Student: What is the target?

Tutor: It is a sporulation/spore germination protein from an unclassified member of the Cyanobacteriota, possibly just one domain of it.

Student: The target sequence is MRLSILTGMIFVSLITPAKSDFFPPWQGGAWGGSTLLTQTAGRLTTVTIYTANPQCQSLMPQRVRVPADQPINAAVGQVIMRVRIPGFKLAGYSVNFKRASGELTVDFRRAANSKRFVSFSSCEQLILFGSLRQTLTRNTQWRVKTVRFTELGREIRL

The starting design, a 65-residue minibinder, is DLSPEEQAFYIFLHYYDMGRNSGEMEELLKEPEFKKLFEEYKKAYENVDEKKMFEVFKKMRKLAA

This is the structural model for those sequences.
Amino acid sequence: MRLSILTGMIFVSLITPAKSDFFPPWQGGAWGGSTLLTQTAGRLTTVTIYTANPQCQSLMPQRVRVPADQPINAAVGQVIMRVRIPGFKLAGYSVNFKRASGELTVDFRRAANSKRFVSFSSCEQLILFGSLRQTLTRNTQWRVKTVRFTELGREIRL
Amino acid sequence: DLSPEEQAFYIFLHYYDMGRNSGEMEELLKEPEFKKLFEEYKKAYENVDEKKMFEVFKKMRKLAA
Repeated sequence: MRLSILTGMIFVSLITPAKSDFFPPWQGGAWGGSTLLTQTAGRLTTVTIYTANPQCQSLMPQRVRVPADQPINAAVGQVIMRVRIPGFKLAGYSVNFKRASGELTVDFRRAANSKRFVSFSSCEQLILFGSLRQTLTRNTQWRVKTVRFTELGREIRL
Repeated sequence: DLSPEEQAFYIFLHYYDMGRNSGEMEELLKEPEFKKLFEEYKKAYENVDEKKMFEVFKKMRKLAA
């Protein structure tokens, strides 16, 4: 009997939780492959990010190192690492850049029990969204024209 | 200019920022020594202390080797 393994069992391997908003596939293996901690180094580049000053009156530049193959996505991470909003915490993010239109979407995942975006003050909006918008649009080499912010695919209105 | 170890650190930092992990990290976190190091890394991250993060990353890397 030719059991068509098609029995969807093979189908199960597709279920790995490595969704598109997760880490890129890791180089596996202990010895000949790279893990997250032992992976082969990649080229870095230096980019400018912007973060709010303590008085929430201006956005301040600084130079940071990011992977050269994903500089835009990594620049978002560098801004997020520096965001300090009481009661607010992210579990993660992803970036989708439509290069033809110049529209870039930053999609957030809030941590459990995190402060909601609707509760942000004007200062908190500058700290997160202003910083990201300036970081992403000021670099003319990236050709980002507009930035959208979503939470799990739903647009965040500011 | 940067050593391969420093380059690996910034790649790890980028993936940590994105907020996802591999099954390999989940297995490593079952080890008490590694879990302790990772808690130190998270503290340094919250303080934006890149020098400390790199110091801890090197220890995690050595322990996982």

Where does it sit?

Tutor: Its first helix runs across target strand residues Leu44 and Arg65 and the helix bearing Gly77, reaching Tyr93. Other parts meet the target's loop around Leu37 and the stretch from Met81 to Arg84. All structures here are models, and each effect on binding comes from a computed assessment of the interface, not an experiment.

Student: With that design as the template, what do Y45L and E46K do?

Tutor: Predicted binding is greatly reduced. In the binder's third helix, Leu45 still lies against target Met81, and Lys46 keeps the backbone hydrogen bond to target Arg84. Farther away, binder Met18 loses its backbone bond with target Tyr93. A smaller side chain and a reversed charge beside basic residues are both plausible causes.

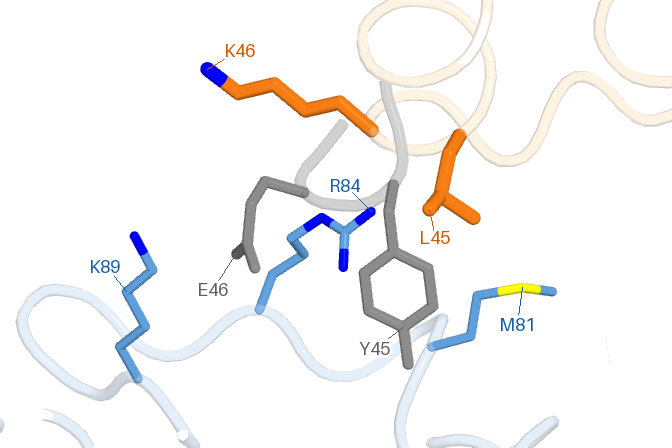
Y45L and E46K beside target Met81, Arg84 and Lys89, with old side chains gray, new ones orange and target residues blue. These views use one predicted model apiece and draw its polar contacts as dashes; the text goes by what most predictions agree on, which may be fewer bonds.

Student: What about D17Q?

Tutor: It is predicted to boost binding. Asp17, in the first helix, only rests against target Gly77, whereas Gln17 also hydrogen-bonds to that glycine's backbone. The longer, neutral amide probably helps by reaching the backbone and offering a hydrogen-bond donor, which aspartate lacks. The binder also shifts, linking its Gln7 to the backbone of target Gly42. This mutant becomes the template.

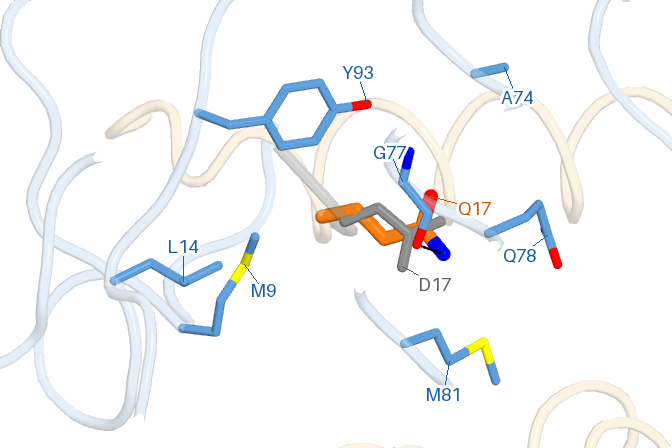
D17Q near target Ala74, Gly77, Gln78 and Met81.

Student: And F12M with M60F?

Tutor: The predicted effect is strongly negative. Phe12 in the first helix covers target Leu36 and Leu37, but Met12 meets target Trp31 instead. In the fourth helix, Met60 touches target Leu37, while Phe60 finds no lasting partner. Both changes remove packing from the same hydrophobic patch, which may explain the loss.

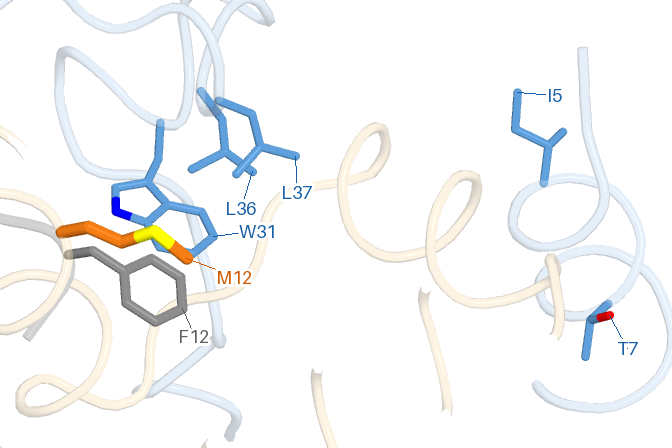
F12M with target Trp31, Leu36 and Leu37.

Student: How does a mutant with H14D, Y16L, N21L and Y45L fare?

Tutor: It is predicted to be very damaging. His14 in the first helix nestles among target Pro67, Gln70, Asn73 and Ala74, and the short, charged Asp14 retains only Ala74. Binder positions 16 and 21 make little or no contact either way, and Leu45 still meets target Met81. Losing the histidine ring is a likely contributor, though it is not tested alone.

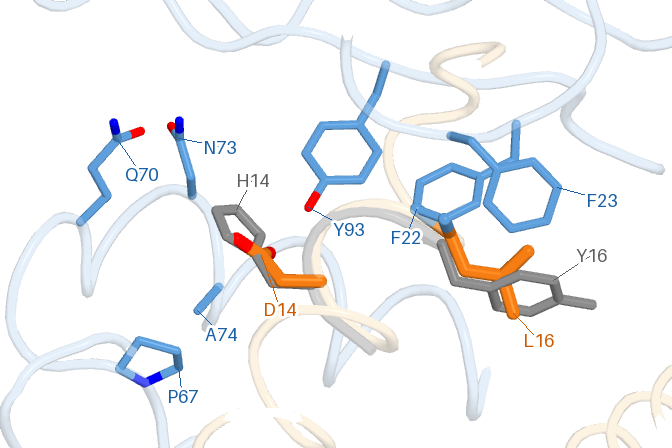
H14D and Y16L, with target Pro67, Gln70, Asn73 and Ala74.

Student: Suppose we combine I11R, Y16F, N21L and V48F.

Tutor: Predicted binding falls sharply. In the first helix, Arg11 gives up isoleucine's contacts with target Thr40 and Pro67 but forms a salt bridge with target Asp69. In a binder loop, the bulkier Phe48 leaves valine's place on target Met81 and Arg82 for Val83 and Arg84. Phe16 and Leu21 have no stable partners. The whole binder moves, and no single mutation can be blamed.

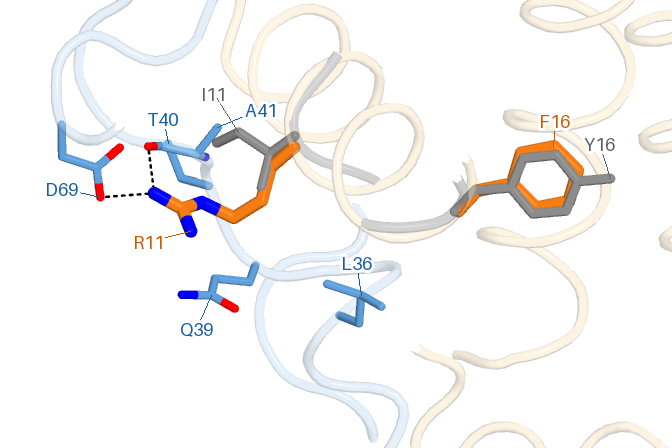
I11R and Y16F, with the old binder superposed on the new pose, near target Leu36, Ala41 and Asp69.

Student: What happens with G19S and A64D?

Tutor: They are predicted to diminish binding greatly. Binder loop position 19 only grazes the target near Ala91, as either glycine or serine. In the fourth helix, Asp64 presses on target Leu37, which alanine merely brushes. A charge against leucine may be costly, or the loop may need glycine's flexibility.

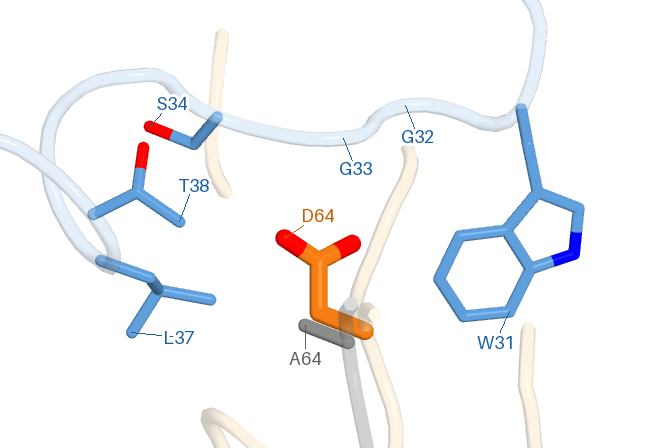
A64D near target Ser34, Leu37 and Thr38.

Student: And I11Y, R20T, E24I and E46K together?

Tutor: The predicted effect is heavily negative, despite added contacts. Tyr11 hydrogen-bonds to target Asp69 and the Arg43 backbone, Thr20 meets target Phe23, and Ile24 lies against the target's Trp31 loop. However, Lys46 loses the salt bridge that Glu46 makes with target Lys89 in this template, and binder Glu50 loses its bridge to target Arg82. Those losses may outweigh the gains.

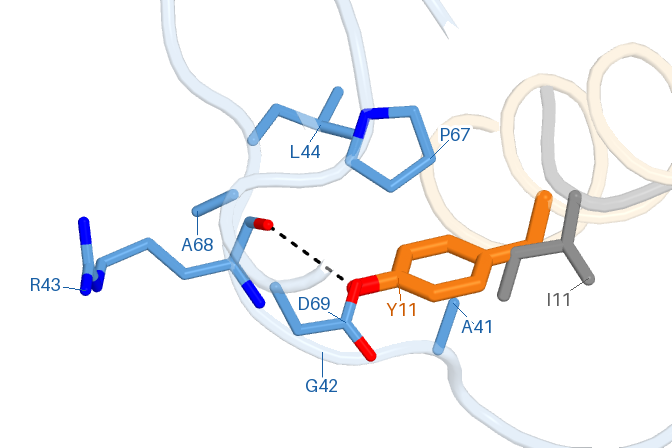
I11Y among target Ala41, Arg43, Leu44, Pro67 and Asp69.

Student: What do L2Y and E24P give?

Tutor: Predicted binding is improved. Near the binder's N-terminus, Leu2 has no persistent contact in the template, while Tyr2 lies on target Leu44 and Arg65. An aromatic ring suits both a leucine and the long side chain of arginine. In the second helix, Pro24 settles against target Gly32 and Ser34, where glutamate only skims Thr35. As the binder shifts, its Glu6 gains a salt bridge with target Arg65. Both mutations enter the template.

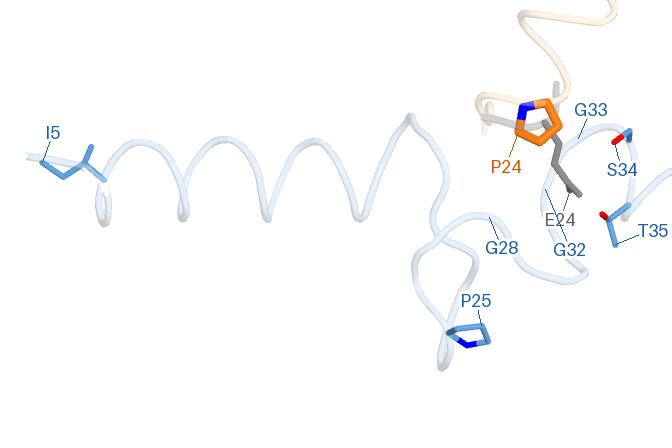
E24P beside target Gly32, Gly33, Ser34 and Thr35.

Student: How about E6R, A8H, Y10Q and Y15S?

Tutor: This set is predicted to be highly damaging. All four lie in the first helix. Arg6 abolishes the salt bridge to target Arg65, Gln10 leaves tyrosine's site on target Leu44 and Arg65 for Pro67, and Ser15 trades target Leu36 for Phe23. His8 does reach target Leu37, but that apparently cannot offset losing two rings and a complementary charge.

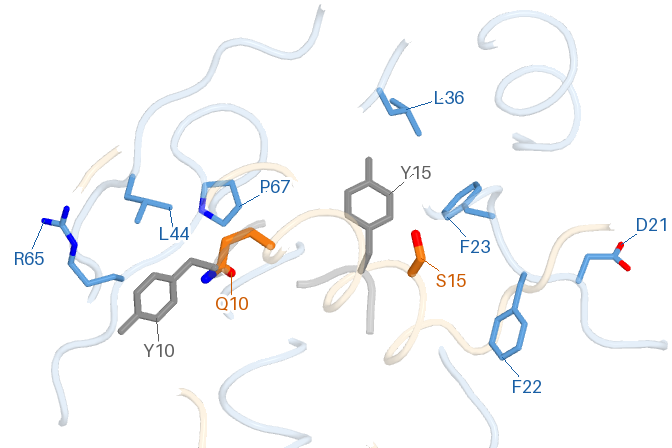
Y15S and Y10Q, with target Phe23, Leu36, Leu44, Arg65 and Pro67.

Student: What of E6A, Q7L, F12Y and L28I?

Tutor: Predicted binding is much reduced, and the mutant's placement is too uncertain to read new contacts. In the template, Glu6 pairs with target Arg65, Gln7 lies on target Gly42 and Leu44, Phe12 on target Leu37, and Leu28 on target Ser34. Removing the charge or bringing a hydroxyl to the leucine patch could hurt, but that is conjecture.

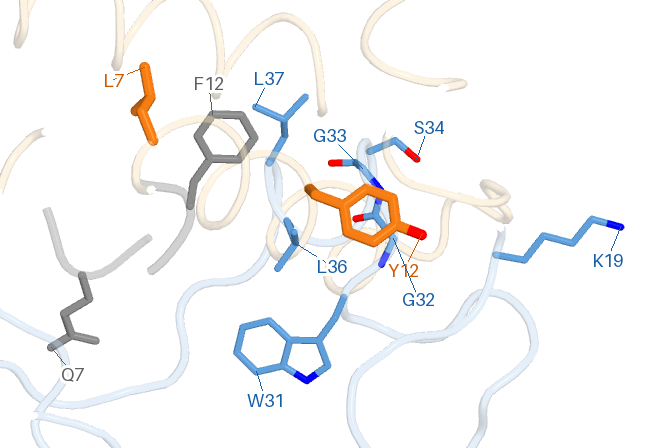
Q7L and F12Y, superposed on the template's pose, with target Trp31, Leu36 and Leu37.

Student: What does E46I do alone?

Tutor: It is predicted to diminish binding severely. The backbone hydrogen bond to target Arg84 survives, yet the binder shifts and its Gly19 loses a backbone bond to target Arg109. The local contacts do not explain this. Glutamate may suit the positive surroundings of target Arg84 and Lys89, which would also fit both E46K mutants.

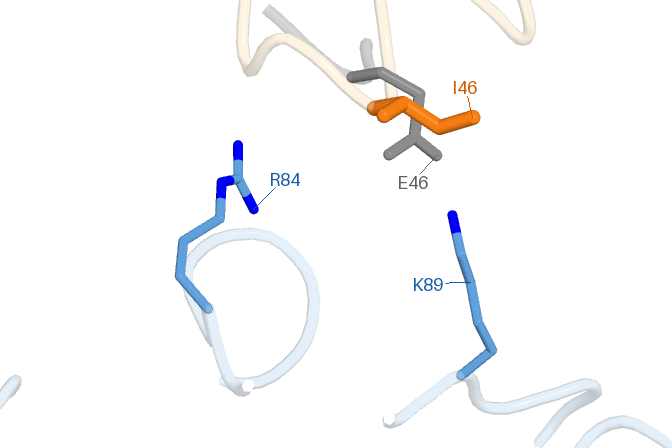
E46I beside target Arg84 and Lys89.

Student: And I11L, L13R, V48A and F57K?

Tutor: The predicted effect is strongly negative, with no dependable binding arrangement. In the template, Ile11 touches target Pro67, Leu13 grazes target Gln78, Val48 sits on target Met81 and Arg82, and Phe57 covers target Leu37. Replacing two hydrophobic helix residues with charges might disturb the binder's fold as well as its interface.

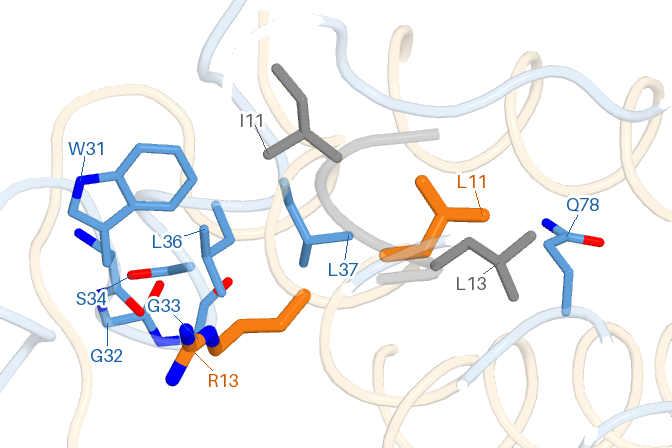
I11L and L13R, superposed on the template's pose, with target Leu36, Leu37 and Gln78.

Student: How do A8I, Y15H, Q17K and F34Y turn out?

Tutor: Predicted binding drops steeply, and again the pose is unreliable. Ala8 has only slight contact with target Gln39, but the others matter more visibly in the template: Tyr15 lies on target Leu36, Gln17 bonds to target Gly77, and Phe34 in the third helix meets target Leu37. More polar rings may suit the leucines poorly, and lysine may not substitute for the amide.

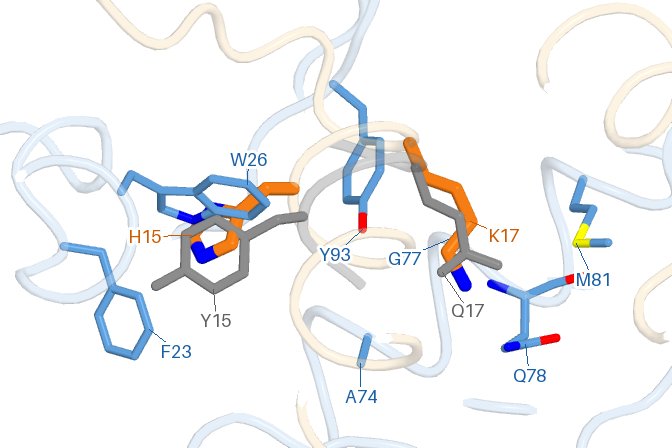
Q17K and Y15H, with target Phe23, Trp26, Gly77 and Tyr93.

Student: What if P24E restores the glutamate?

Tutor: Predicted binding is essentially unchanged. Proline's contacts with target Gly32 and Ser34 give way to packing on Thr35 and Leu36 and a hydrogen bond to the Leu36 backbone. This loop seems to accept either residue, suggesting that Tyr2 supplies most of the earlier pair's gain. The template keeps Pro24.

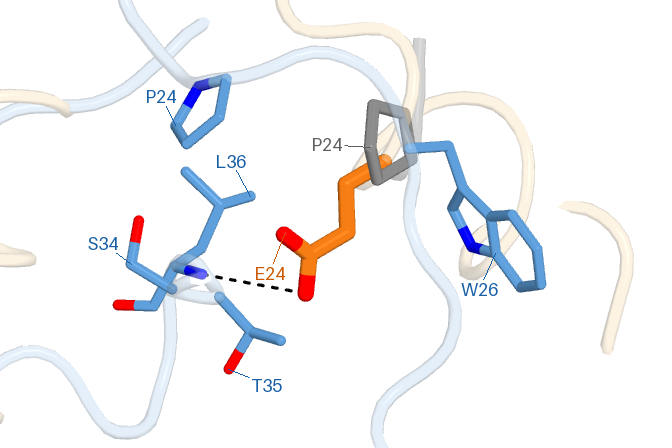
P24E, with the old binder superposed on the new pose, beside target Ser34, Thr35 and Leu36.

Student: And A64N?

Tutor: It is predicted to be tolerated, with about the same binding. Asn64 touches target Leu37 just as alanine does in this template, although the binder loses contacts with target Gly33 and Ser34. A neutral polar group evidently fits here, which leaves open whether aspartate's charge does. The template retains Ala64.

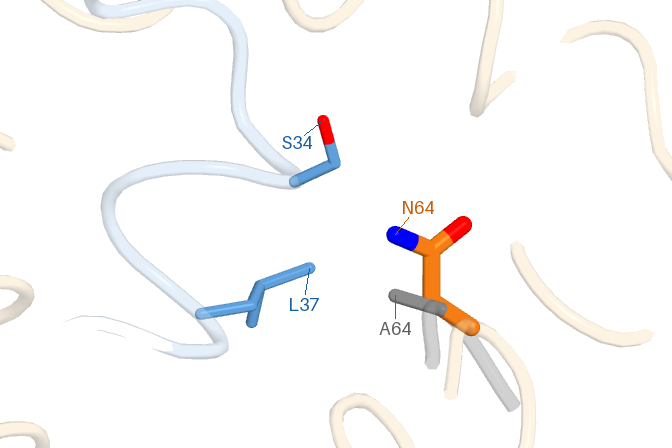
A64N next to target Ser34 and Leu37.

Student: What about G19A with E46I?

Tutor: Predicted binding is far lower. Ala19 lacks glycine's backbone hydrogen bond to target Arg109 and only brushes target Ala91 and Gly92. Ile46 keeps its backbone bond to target Arg84. Since E46I alone causes a large predicted drop and the same loss at Arg109, this says little about alanine itself.

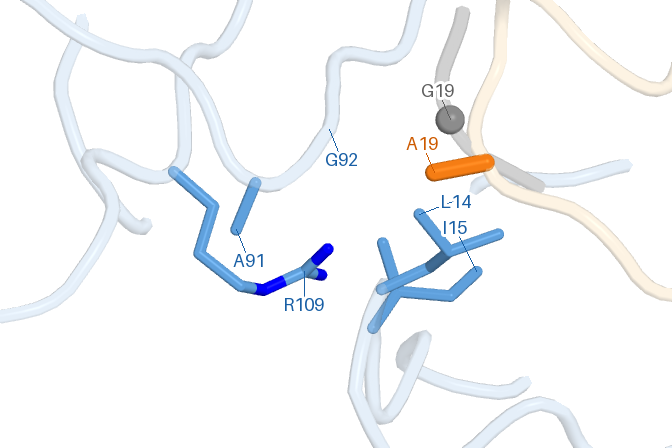
G19A near target Ala91, Gly92 and Arg109.

Student: What comes of M18F, R20I, V48K and R61Q?

Tutor: They are predicted to be severely damaging, and the model cannot place the mutant reliably. In the template, Met18 packs against and pairs backbones with target Tyr93, Arg20 has no regular partner, Val48 meets target Met81 and Arg82, and Arg61 bonds to the target backbone at Leu37 and Gln39. Lysine beside an arginine, or glutamine's shorter reach, could each contribute.

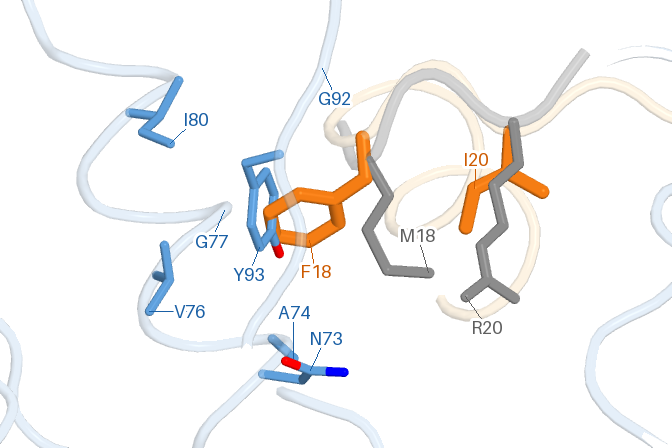
M18F and R20I, superposed on the template's pose, with target Asn73, Gly77 and Tyr93.

Student: And I11R, M18Q, P24E and N47D?

Tutor: The combination is predicted to be advantageous. Arg11 exchanges isoleucine's contact with target Pro67 for packing on Gln39 and a salt bridge with Asp69. Gln18 preserves methionine's interactions with target Tyr93 and adds a backbone bond to target Arg109. Glu24 hydrogen-bonds along target Ser34, Thr35 and Leu36, while Asp47, like asparagine, only skims target Arg84. P24E alone is neutral and I11R also appears in a much poorer mutant, so context probably matters and none earns sole credit. All four are carried forward.

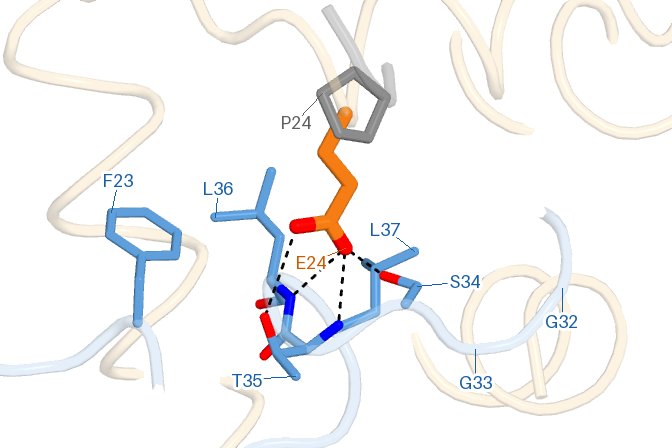
P24E along target Ser34, Thr35 and Leu36.

Student: Which design is best overall?

Tutor: That last mutant, with a confidently modelled interface and predicted binding far better than the start. It carries L2Y, I11R, D17Q, M18Q and N47D, with position 24 back to glutamate.

Its sequence is DYSPEEQAFYRFLHYYQQGRNSGEMEELLKEPEFKKLFEEYKKAYEDVDEKKMFEVFKKMRKLAA

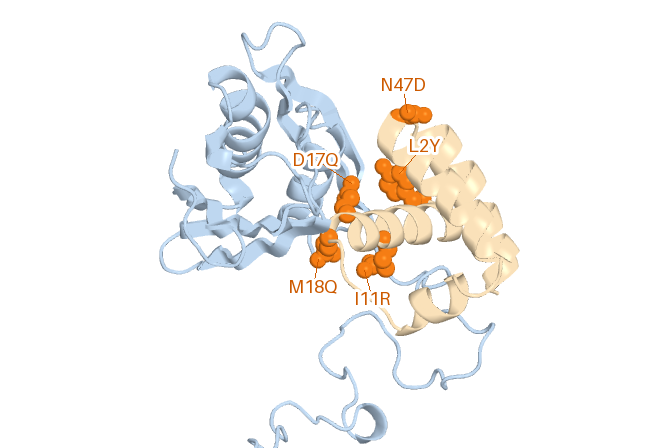
The final complex, with the target pale blue, the binder pale orange and side chains that differ from the start as orange spheres.

Student: So what does this target want from a binder?

Tutor: The predictions favor hydrophobic cover for target Leu36 and Leu37, supplied by binder Phe12, Tyr15, Met25, Phe34, Phe57 and Met60, with Arg61 bonding to the loop's backbone. They favor aromatic Tyr2 and Tyr10 over target Leu44 and Arg65, His14 by target Pro67 and Asn73, and Tyr45 and Val48 on target Met81. Binder Gln17 should reach the backbone of target Gly77, while position 18 pairs backbones with target Tyr93.

Charges are best matched: binder Glu6 to target Arg65, Arg11 to Asp69, Glu46 to Lys89 and Glu50 to Arg82. Binder positions 24 and 64 allow some variety. The clearest single-mutation evidence supports glutamine at 17 and glutamate at 46. The combined mutants also argue against stripping rings from the hydrophobic patches, placing positive charges beside the target's basic residues, or adding contacts at the expense of established ones.